# Editing a nanobody against a DUF3574 protein

The target is a DUF3574 domain-containing protein from an Acidobacteriota bacterium, possibly just one domain of it.

Target sequence: MLQPNSVKITMLFPLFANDRAPFPLETWKWWSRSIIAIGAYHEFFTRGEWEGQFEHHRCVTMILESDQQFEQVEAFLREAREKFGQQVMYLEAANVYFQLV

Its site spans a loop (L15, F16, R20 to P24), a helical face (L25 to I36) and strand residues F45, H56 and R58. The binder is a nanobody, numbered sequentially along its chain.

Starting sequence: EVQLVESGGGLVQAGGSLRLSCAASGFTLNAPDSTWYRQAPGKEREWVAAITDDGATSYADSVKGRFTISRDNSKNTVYLQMNSLKPEDTAVYYCNVYIWVGPVDLEEYWGQGTQVTVSS

Co-folded model of the target and the binder:
């Protein structure tokens, strides 16, 4: 039976502001610089349905190597909440088994 | 060298249609966002329609239901289909794209603009 040995996080980011406007260049520059400073990640687009509406997000996942990285993620998301004009930011954390074979 | 070339503008009667094109060269049009803006004389430039790399779209209230943004990656071209044109749509229309030129280096590019004039 595999035992968890890592934490995987998932973050979701809006593609457009709440008023449907595109985000400015500097928001995405800050976003990219912040994520790469935390650690290795995967990025992809997701589409979901909520209350009869399709929602599109940019999804970022990471396997965390330290508690310090998790603190960086939390600080990043607090700043992202303001940068993206959101009331809350989505963060999911799961215990996983991770191995490079 | 990176270049954006807009085309498809012109004079059209109210109620008519135009299709604007923004053709990109010198890079792949897989930027995070492509956006059409417009600027009428004496007014600030305003966003009109946006499309992401994923194909999600957004429209300003003033054009929603009348304009459609689309992209053809095989031609590195972004389009704006403008239907039911009104005199208030008269403006210079600009294509805007964001392009990653490095892992944390995002740059913004603009086309030269194409004039759209809607007469009554």
């Amino acid at each position: 039976m595999l035992q968890p040995n890592s934490v995987k996080i998932t973050m979701l980011f809006p593609l457009f502001a709440n008023d449907r406007a595109p985000f400015p260049l500097e928001t995405w520059k800050w976003w990219s610089r912040s994520i790469i400073a935390i650690g290795a990640y995967h990025e992809f687009f997701t589409r979901g349905e909520w209350e009869g509406q399709f929602e599109h997000h940019r999804c970022v996942t990471m396997i965390l190597e330290s508690d310090q990285q998790f603190e960086q993620v939390e600080a990043f998301l607090r700043e992202a909440r303001e940068k993206f004009g959101q009331q809350v930011m989505y963060l999911e954390a799961a215990n996983v088994y991770f191995q490079l074979v | 060298e990176v270049q954006l070339v807009e085309s498809g503008g012109g004079l059209v009667q109210a109620g008519g249609s135009l299709r604007l094109s923004c053709a990109a060269s010198g890079f792949t049009l897989n930027a995070p966002d492509s956006t059409w803006y417009r600027q009428a004389p004496g007014k600030e430039r305003e966003w009109v329609a946006a499309i992401t790399d994923d194909g999600a779209t957004s429209y300003a209230d003033s054009v929603k239901g009348r304009f459609t943004i689309s992209r053809d990656n095989s031609k590195n071209t972004v389009y704006l289909q403008m239907n039911s044109l009104k005199p208030e749509d008269t403006a210079v229309y600009y294509c805007n794209v964001y392009i990653w030129v490095g892992p944390v280096d995002l740059e913004e590019y603009w086309g030269q603009g194409t004039q759209v004039t809607v007469s009554s």

All structures and binding effects here are computed, not measured. Each step edits the incumbent, the best design so far, and its edits are discarded unless it takes over.

## Step 1: S58P+P103T+L106I

Binder S58, in CDR2, packs against target F16 and R20 and hydrogen-bonds to the R20 backbone. In CDR3, P103 grazes target S32 and I36, while L106 rests on target L25, W28 and K29. Do these edits improve binding?

Result: No, predicted binding is far worse. No reliable pose emerges. Proline lacks serine's hydrogen-bond donors, but no edit can be singled out.

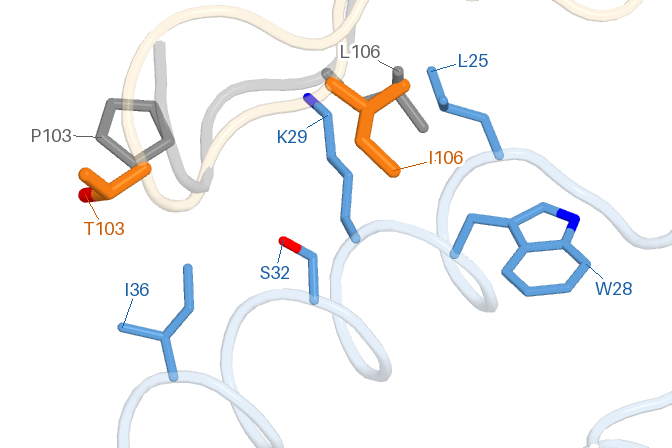
L106I and P103T near target L25, W28, K29, S32 and I36, with old side chains gray, new ones orange and target residues blue. In every panel, a dashed line is a polar contact in that particular model; the text goes by what most predictions agree on, which may be fewer bonds.

## Step 2: S58W

Does replacing only that serine, beside target F16 and R20, compromise recognition?

Result: Yes, modelled recognition is severely compromised, with no convincing pose. Tryptophan is probably too bulky to sit against the target loop.

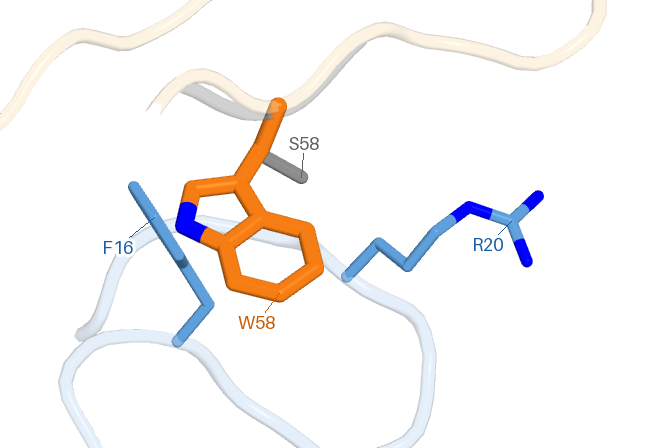
S58W, laid onto the earlier design's pose, by target F16 and R20.

## Step 3: A50L+D54Y+Y98R

In CDR2, A50 touches target F16 and P22, and D54 touches target F45. CDR3's Y98 hydrogen-bonds to the backbone of target F23 and L25 and packs against P24, L25 and W28. Could these edits cost some grip?

Result: No, the predicted grip stays about the same. L50 keeps alanine's partners and Y54 adds target L15, but R98 retains only the F23 bond and L25 packing. Gains and losses may cancel.

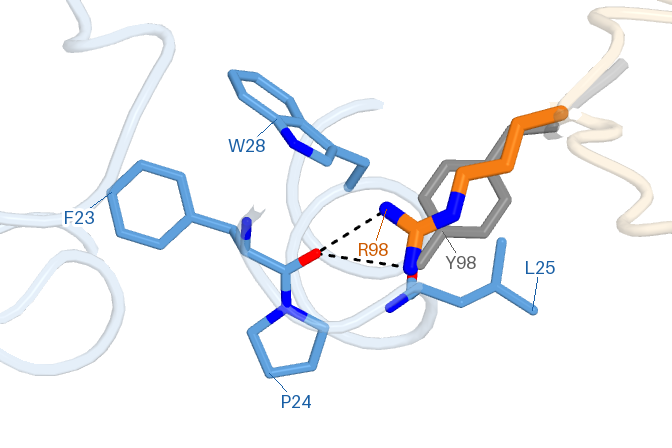
Y98R beside target F23, P24, L25 and W28.

## Step 4: P32E+S58I+Y98T

CDR1's P32 brushes target R58, while binder S58 and Y98 both hydrogen-bond to the target backbone. After these edits, is binding more or less avid?

Result: Far less avid, the prediction suggests, and the pose is uncertain. Changing both backbone-binding residues may be responsible, though neither edit is isolated.

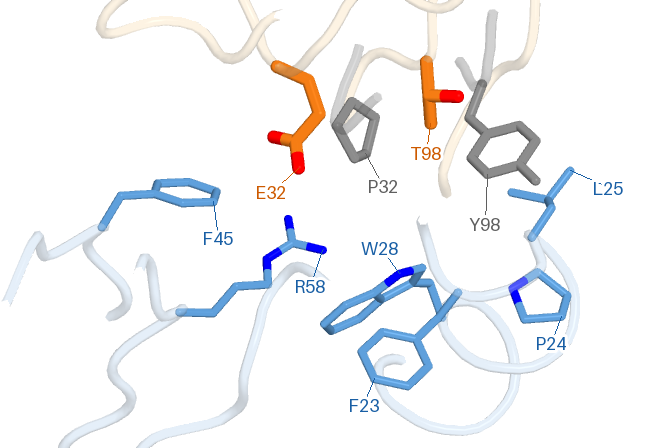
Y98T and P32E with target F23, P24, L25, W28, F45 and R58.

## Step 5: D53E

D53, in CDR2, lies against target F45. Does a longer acid bind better?

Result: Yes, predicted binding goes up, and this becomes the incumbent. E53 keeps F45 and forms a salt bridge with target R58. The extra methylene likely brings its charge within reach.

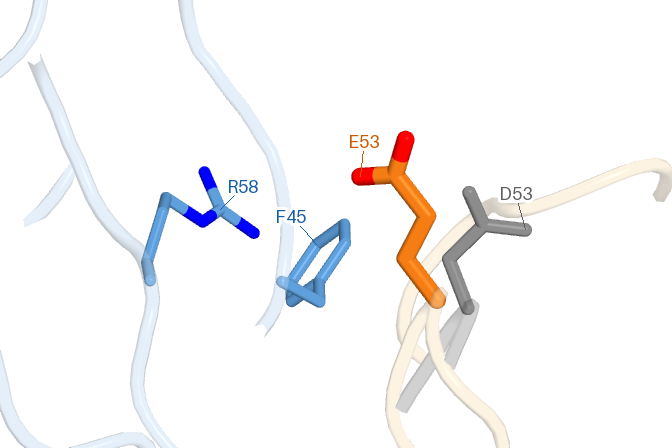
D53E beside target F45 and R58.

## Step 6: T52S+S58Y

CDR2's T52 packs against target L15 and F16, and binder S58 holds target F16 and the R20 backbone. Does this pair of edits compromise recognition?

Result: Yes, computed recognition suffers greatly, leaving no trustworthy pose. A ring at binder position 58 may again crowd the loop, though T52S could contribute.

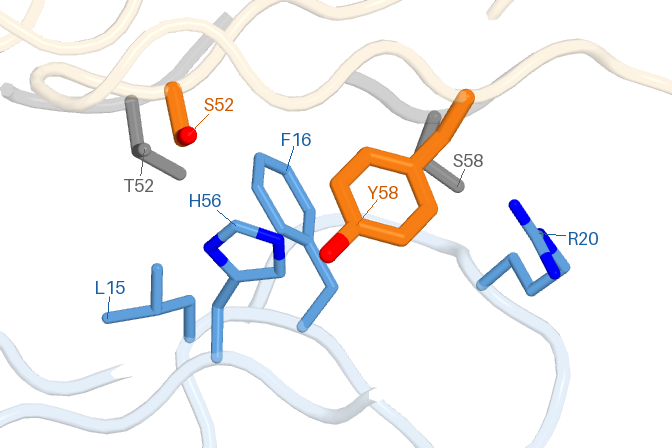
S58Y and T52S near target L15, F16, R20 and H56.

## Step 7: L106Y

Binder L106 sits on target L25 and W28. Could tyrosine cost some grip?

Result: Yes, the modelled grip loosens. Y106 keeps both partners and binder D33 gains a salt bridge to target R58, but binder Y98 loses target F23 and W28, and binder W100 loses target S32. The larger ring seems to displace its CDR3 neighbours.

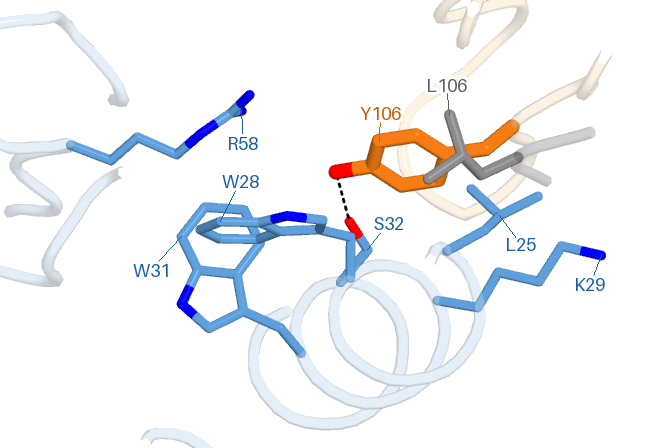
L106Y with target L25, W28, K29, W31, S32 and R58.

## Step 8: D54R

Binder D54 leans on target F45. With its charge reversed, is binding more or less avid?

Result: Less avid, by prediction. R54 still touches F45, so the contacts do not explain the loss. Positive charge may be unwelcome near target R58.

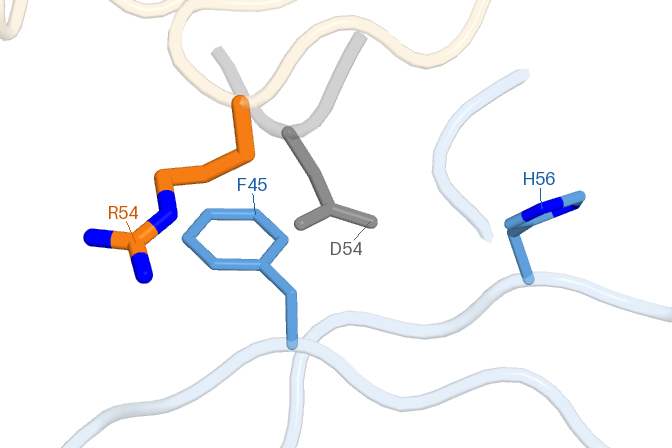
D54R near target F45 and H56.

## Step 9: V104T

V104, in CDR3, contacts target I36. Does threonine make for better binding?

Result: No, expected binding stays about the same. T104 keeps I36 and adds target R33. Its similar branched shape probably makes the swap tolerable.

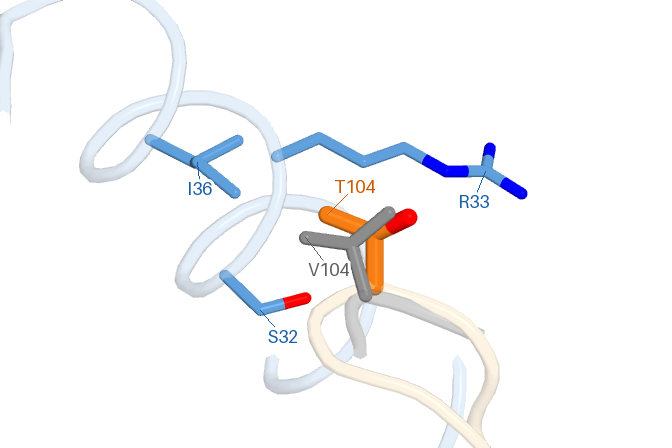
V104T beside target S32, R33 and I36.

## Step 10: P32F+D33F+W100Y

In CDR1, P32 has no lasting contact and D33 only skims target W28 and R58. CDR3's W100 packs against target S32. Do these edits compromise recognition?

Result: No, predicted recognition improves, giving a new incumbent. Binder F32 packs against target L15, W28, F45 and R58, and F33 against target L15, F16 and P22. Y100 hydrogen-bonds to target R58, while binder A50 loses its packing. The phenylalanines plausibly cover an underused hydrophobic patch, but all three edits share the credit.

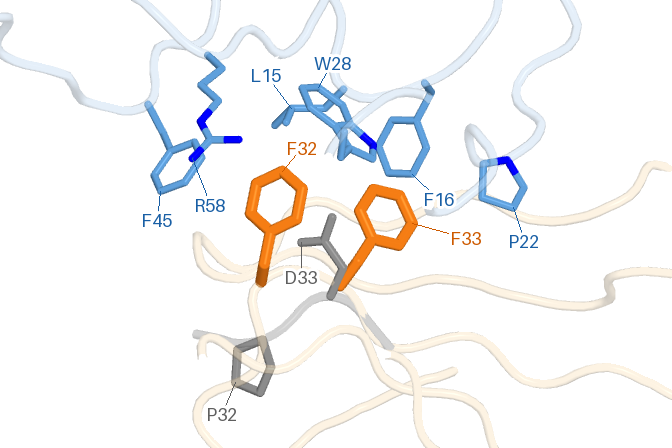
P32F and D33F among target L15, F16, P22, W28, F45 and R58.

## Step 11: T52N+P103R

Binder T52 touches target L15 and F16, while P103 has no stable partner. Could these edits cost some grip?

Result: No, the computed grip tightens, and both edits join the incumbent. N52 contacts target L15 and F45, and R103 reaches target I36. Binder F33 trades target P22 for W28, A50 regains P22, and F32 releases L15. Either this repacking or arginine's reach could explain the gain.

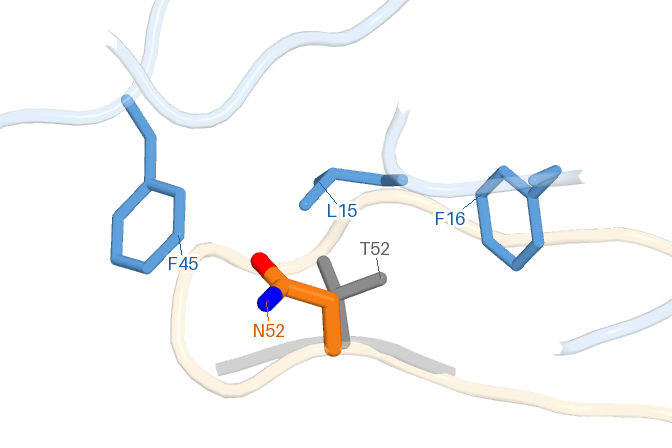
T52N beside target L15, F16 and F45.

## Step 12: F32G+V104T+L106F

Binder F32 covers target W28, F45 and R58. V104 touches target S32 and I36, and L106 touches target L25 and W28. After these edits, is binding more or less avid?

Result: Much less avid, as modelled. G32 makes no lasting contact, and binder F33 loses target L15 and W28, although F106 adds target K29 and S32. V104T alone was neutral earlier, so suspicion falls on the missing ring at 32 and the added bulk at 106.

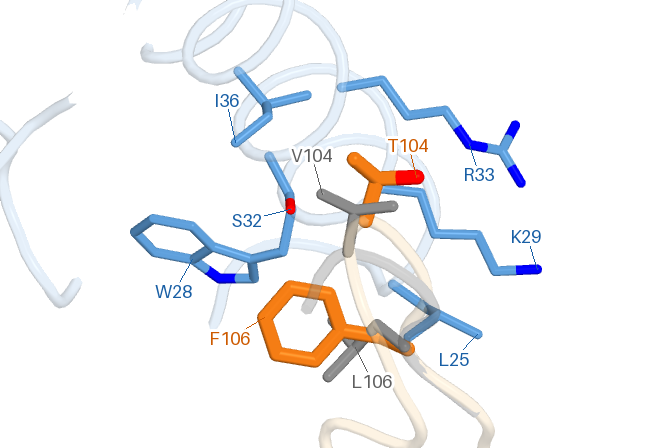
L106F and V104T along target L25, W28, K29, S32, R33 and I36.

## Step 13: T57F

CDR2's T57 only grazes target F16. Does a ring here improve binding?

Result: No, predicted binding is essentially unchanged. F57 merely brushes target F16 and R20, suggesting a position at the rim of the interface.

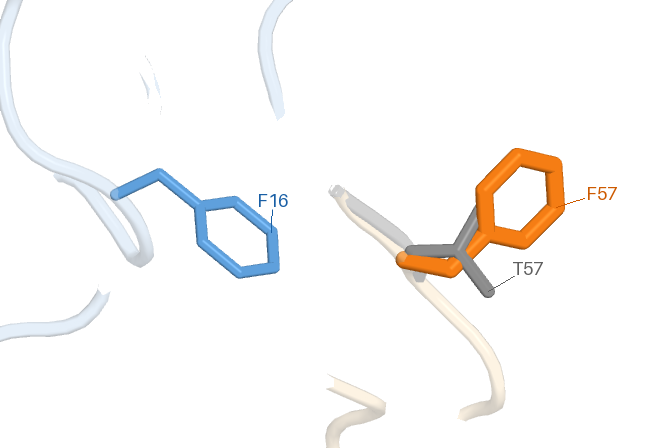
T57F near target F16.

## Step 14: N52L+Y59Q

In CDR2, N52 meets target L15 and F45, while Y59 hardly reaches target R20. Do these edits compromise recognition?

Result: Yes, expected recognition falls sharply. L52 swaps target F45 for F16, binder F33 slips from target L15 and W28 onto P22, and Q59 remains peripheral. Leucine may disturb the aromatic packing, but Y59Q cannot be cleared.

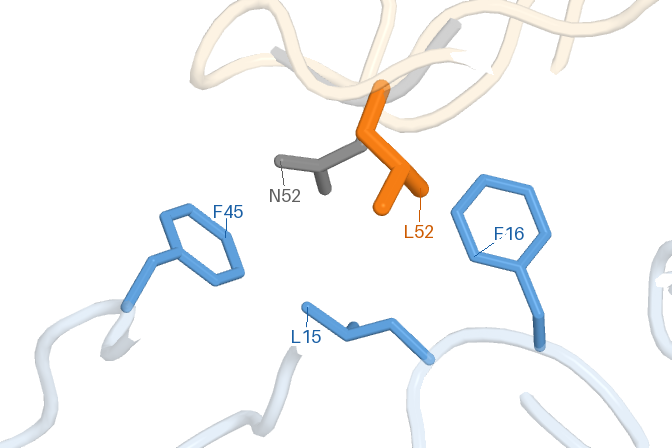
N52L beside target L15, F16 and F45.

## Step 15: F33T+T57I+Y100R

Binder F33 packs against target L15, F16 and W28, T57 skims target F16, and Y100 hydrogen-bonds to target S32 and R58. Could these edits cost some grip?

Result: Yes, the predicted grip loosens. T33 has no steady partner, though I57 gains a backbone hydrogen bond to target R20. R100 forms a salt bridge with target E43 but sits near the positive R58. Lost packing and repulsion probably outweigh the new bonds.

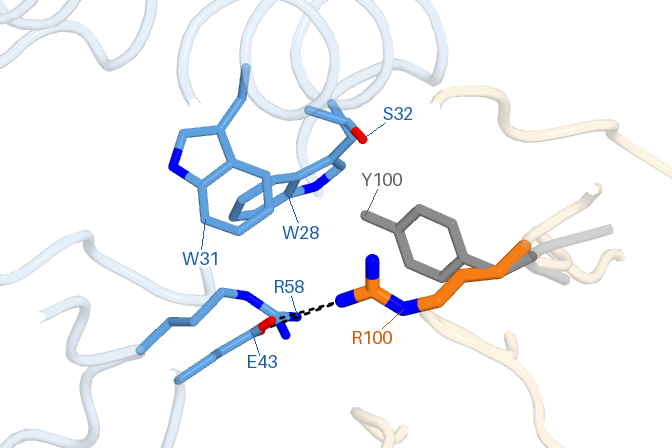
Y100R with target W28, W31, S32, E43 and R58.

## Step 16: F32W+S58Y

Binder F32 lies on target W28, F45 and R58, and binder S58 holds target F16 and the R20 backbone. With larger side chains, is binding more or less avid?

Result: Less avid, the model indicates. W32 adds target L15. Y58 packs against target L15, F16 and H56, but the R20 backbone bond passes to binder W47, and binder F33 loses target L15 and W28. The extra bulk may unseat the existing fit.

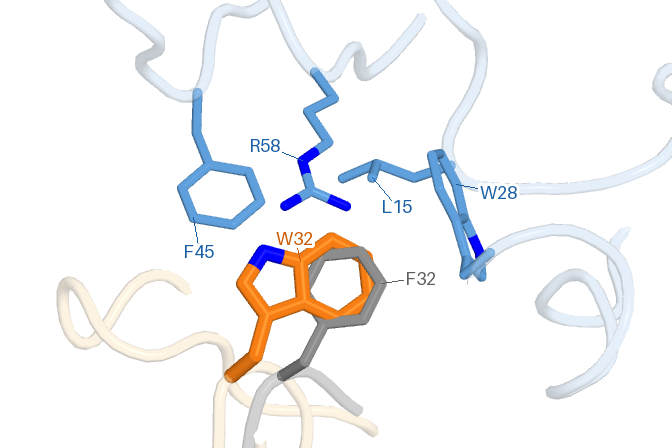
F32W among target L15, W28, F45 and R58.

## Step 17: F33Y+S58F+Y59S

Binder F33 rests on target L15, F16 and W28, S58 holds target F16 and the R20 backbone, and Y59 brushes R20. Do these edits improve binding?

Result: No, computed binding is worse. Y33 packs more widely and hydrogen-bonds to target W28 and the backbone of L15 and F23. F58 touches target F16, R20 and H56 without serine's hydrogen bond, and S59 loses contact. S58F is a plausible cause, so F33Y's own effect remains unknown.

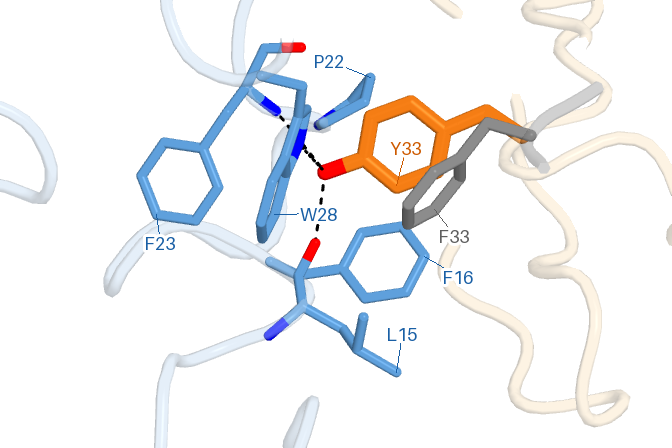
F33Y among target L15, F16, P22, F23 and W28.

## What this target wants from a binder

The best design comes from step 11 and carries P32F+D33F+T52N+D53E+W100Y+P103R. It is predicted to bind far better than the start, with a confidently modelled interface.

Final sequence: EVQLVESGGGLVQAGGSLRLSCAASGFTLNAFFSTWYRQAPGKEREWVAAINEDGATSYADSVKGRFTISRDNSKNTVYLQMNSLKPEDTAVYYCNVYIYVGRVDLEEYWGQGTQVTVSS

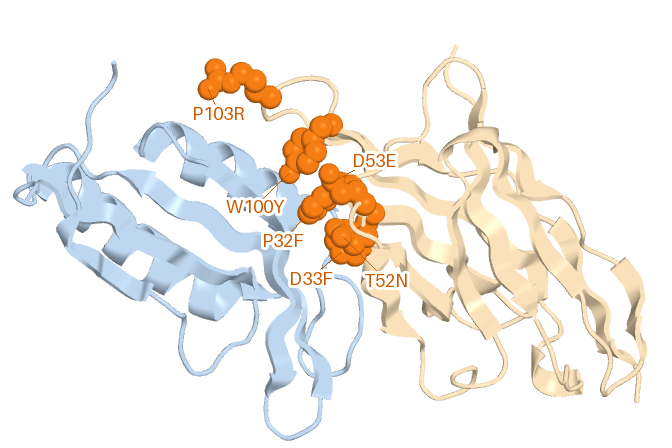
The final complex, with the target pale blue, the binder pale orange and side chains that differ from the start as orange spheres.

The predictions favor phenylalanines at binder positions 32 and 33, covering target L15, F16, W28 and F45, with asparagine at 52 alongside. They favor glutamate at 53, although its salt bridge is absent from the final model, where binder Y100 hydrogen-bonds to target R58 and S32.

Along the target loop, binder W47 supplies packing, while S58 and Y98 hydrogen-bond to the backbone. Along the helical face, the models favor leucine at binder position 106, accept valine or threonine at 104, and place binder R103 on target I36 and D105 in a salt bridge with target R33.

Above all, the predictions favor keeping the small binder S58, since every design that replaces it fares worse. They also argue against arginine at 54 and tyrosine at 106 and, less directly, against removing either CDR1 ring or placing leucine at 52 or arginine at 100. Extra contacts offer little when they dislodge their neighbours.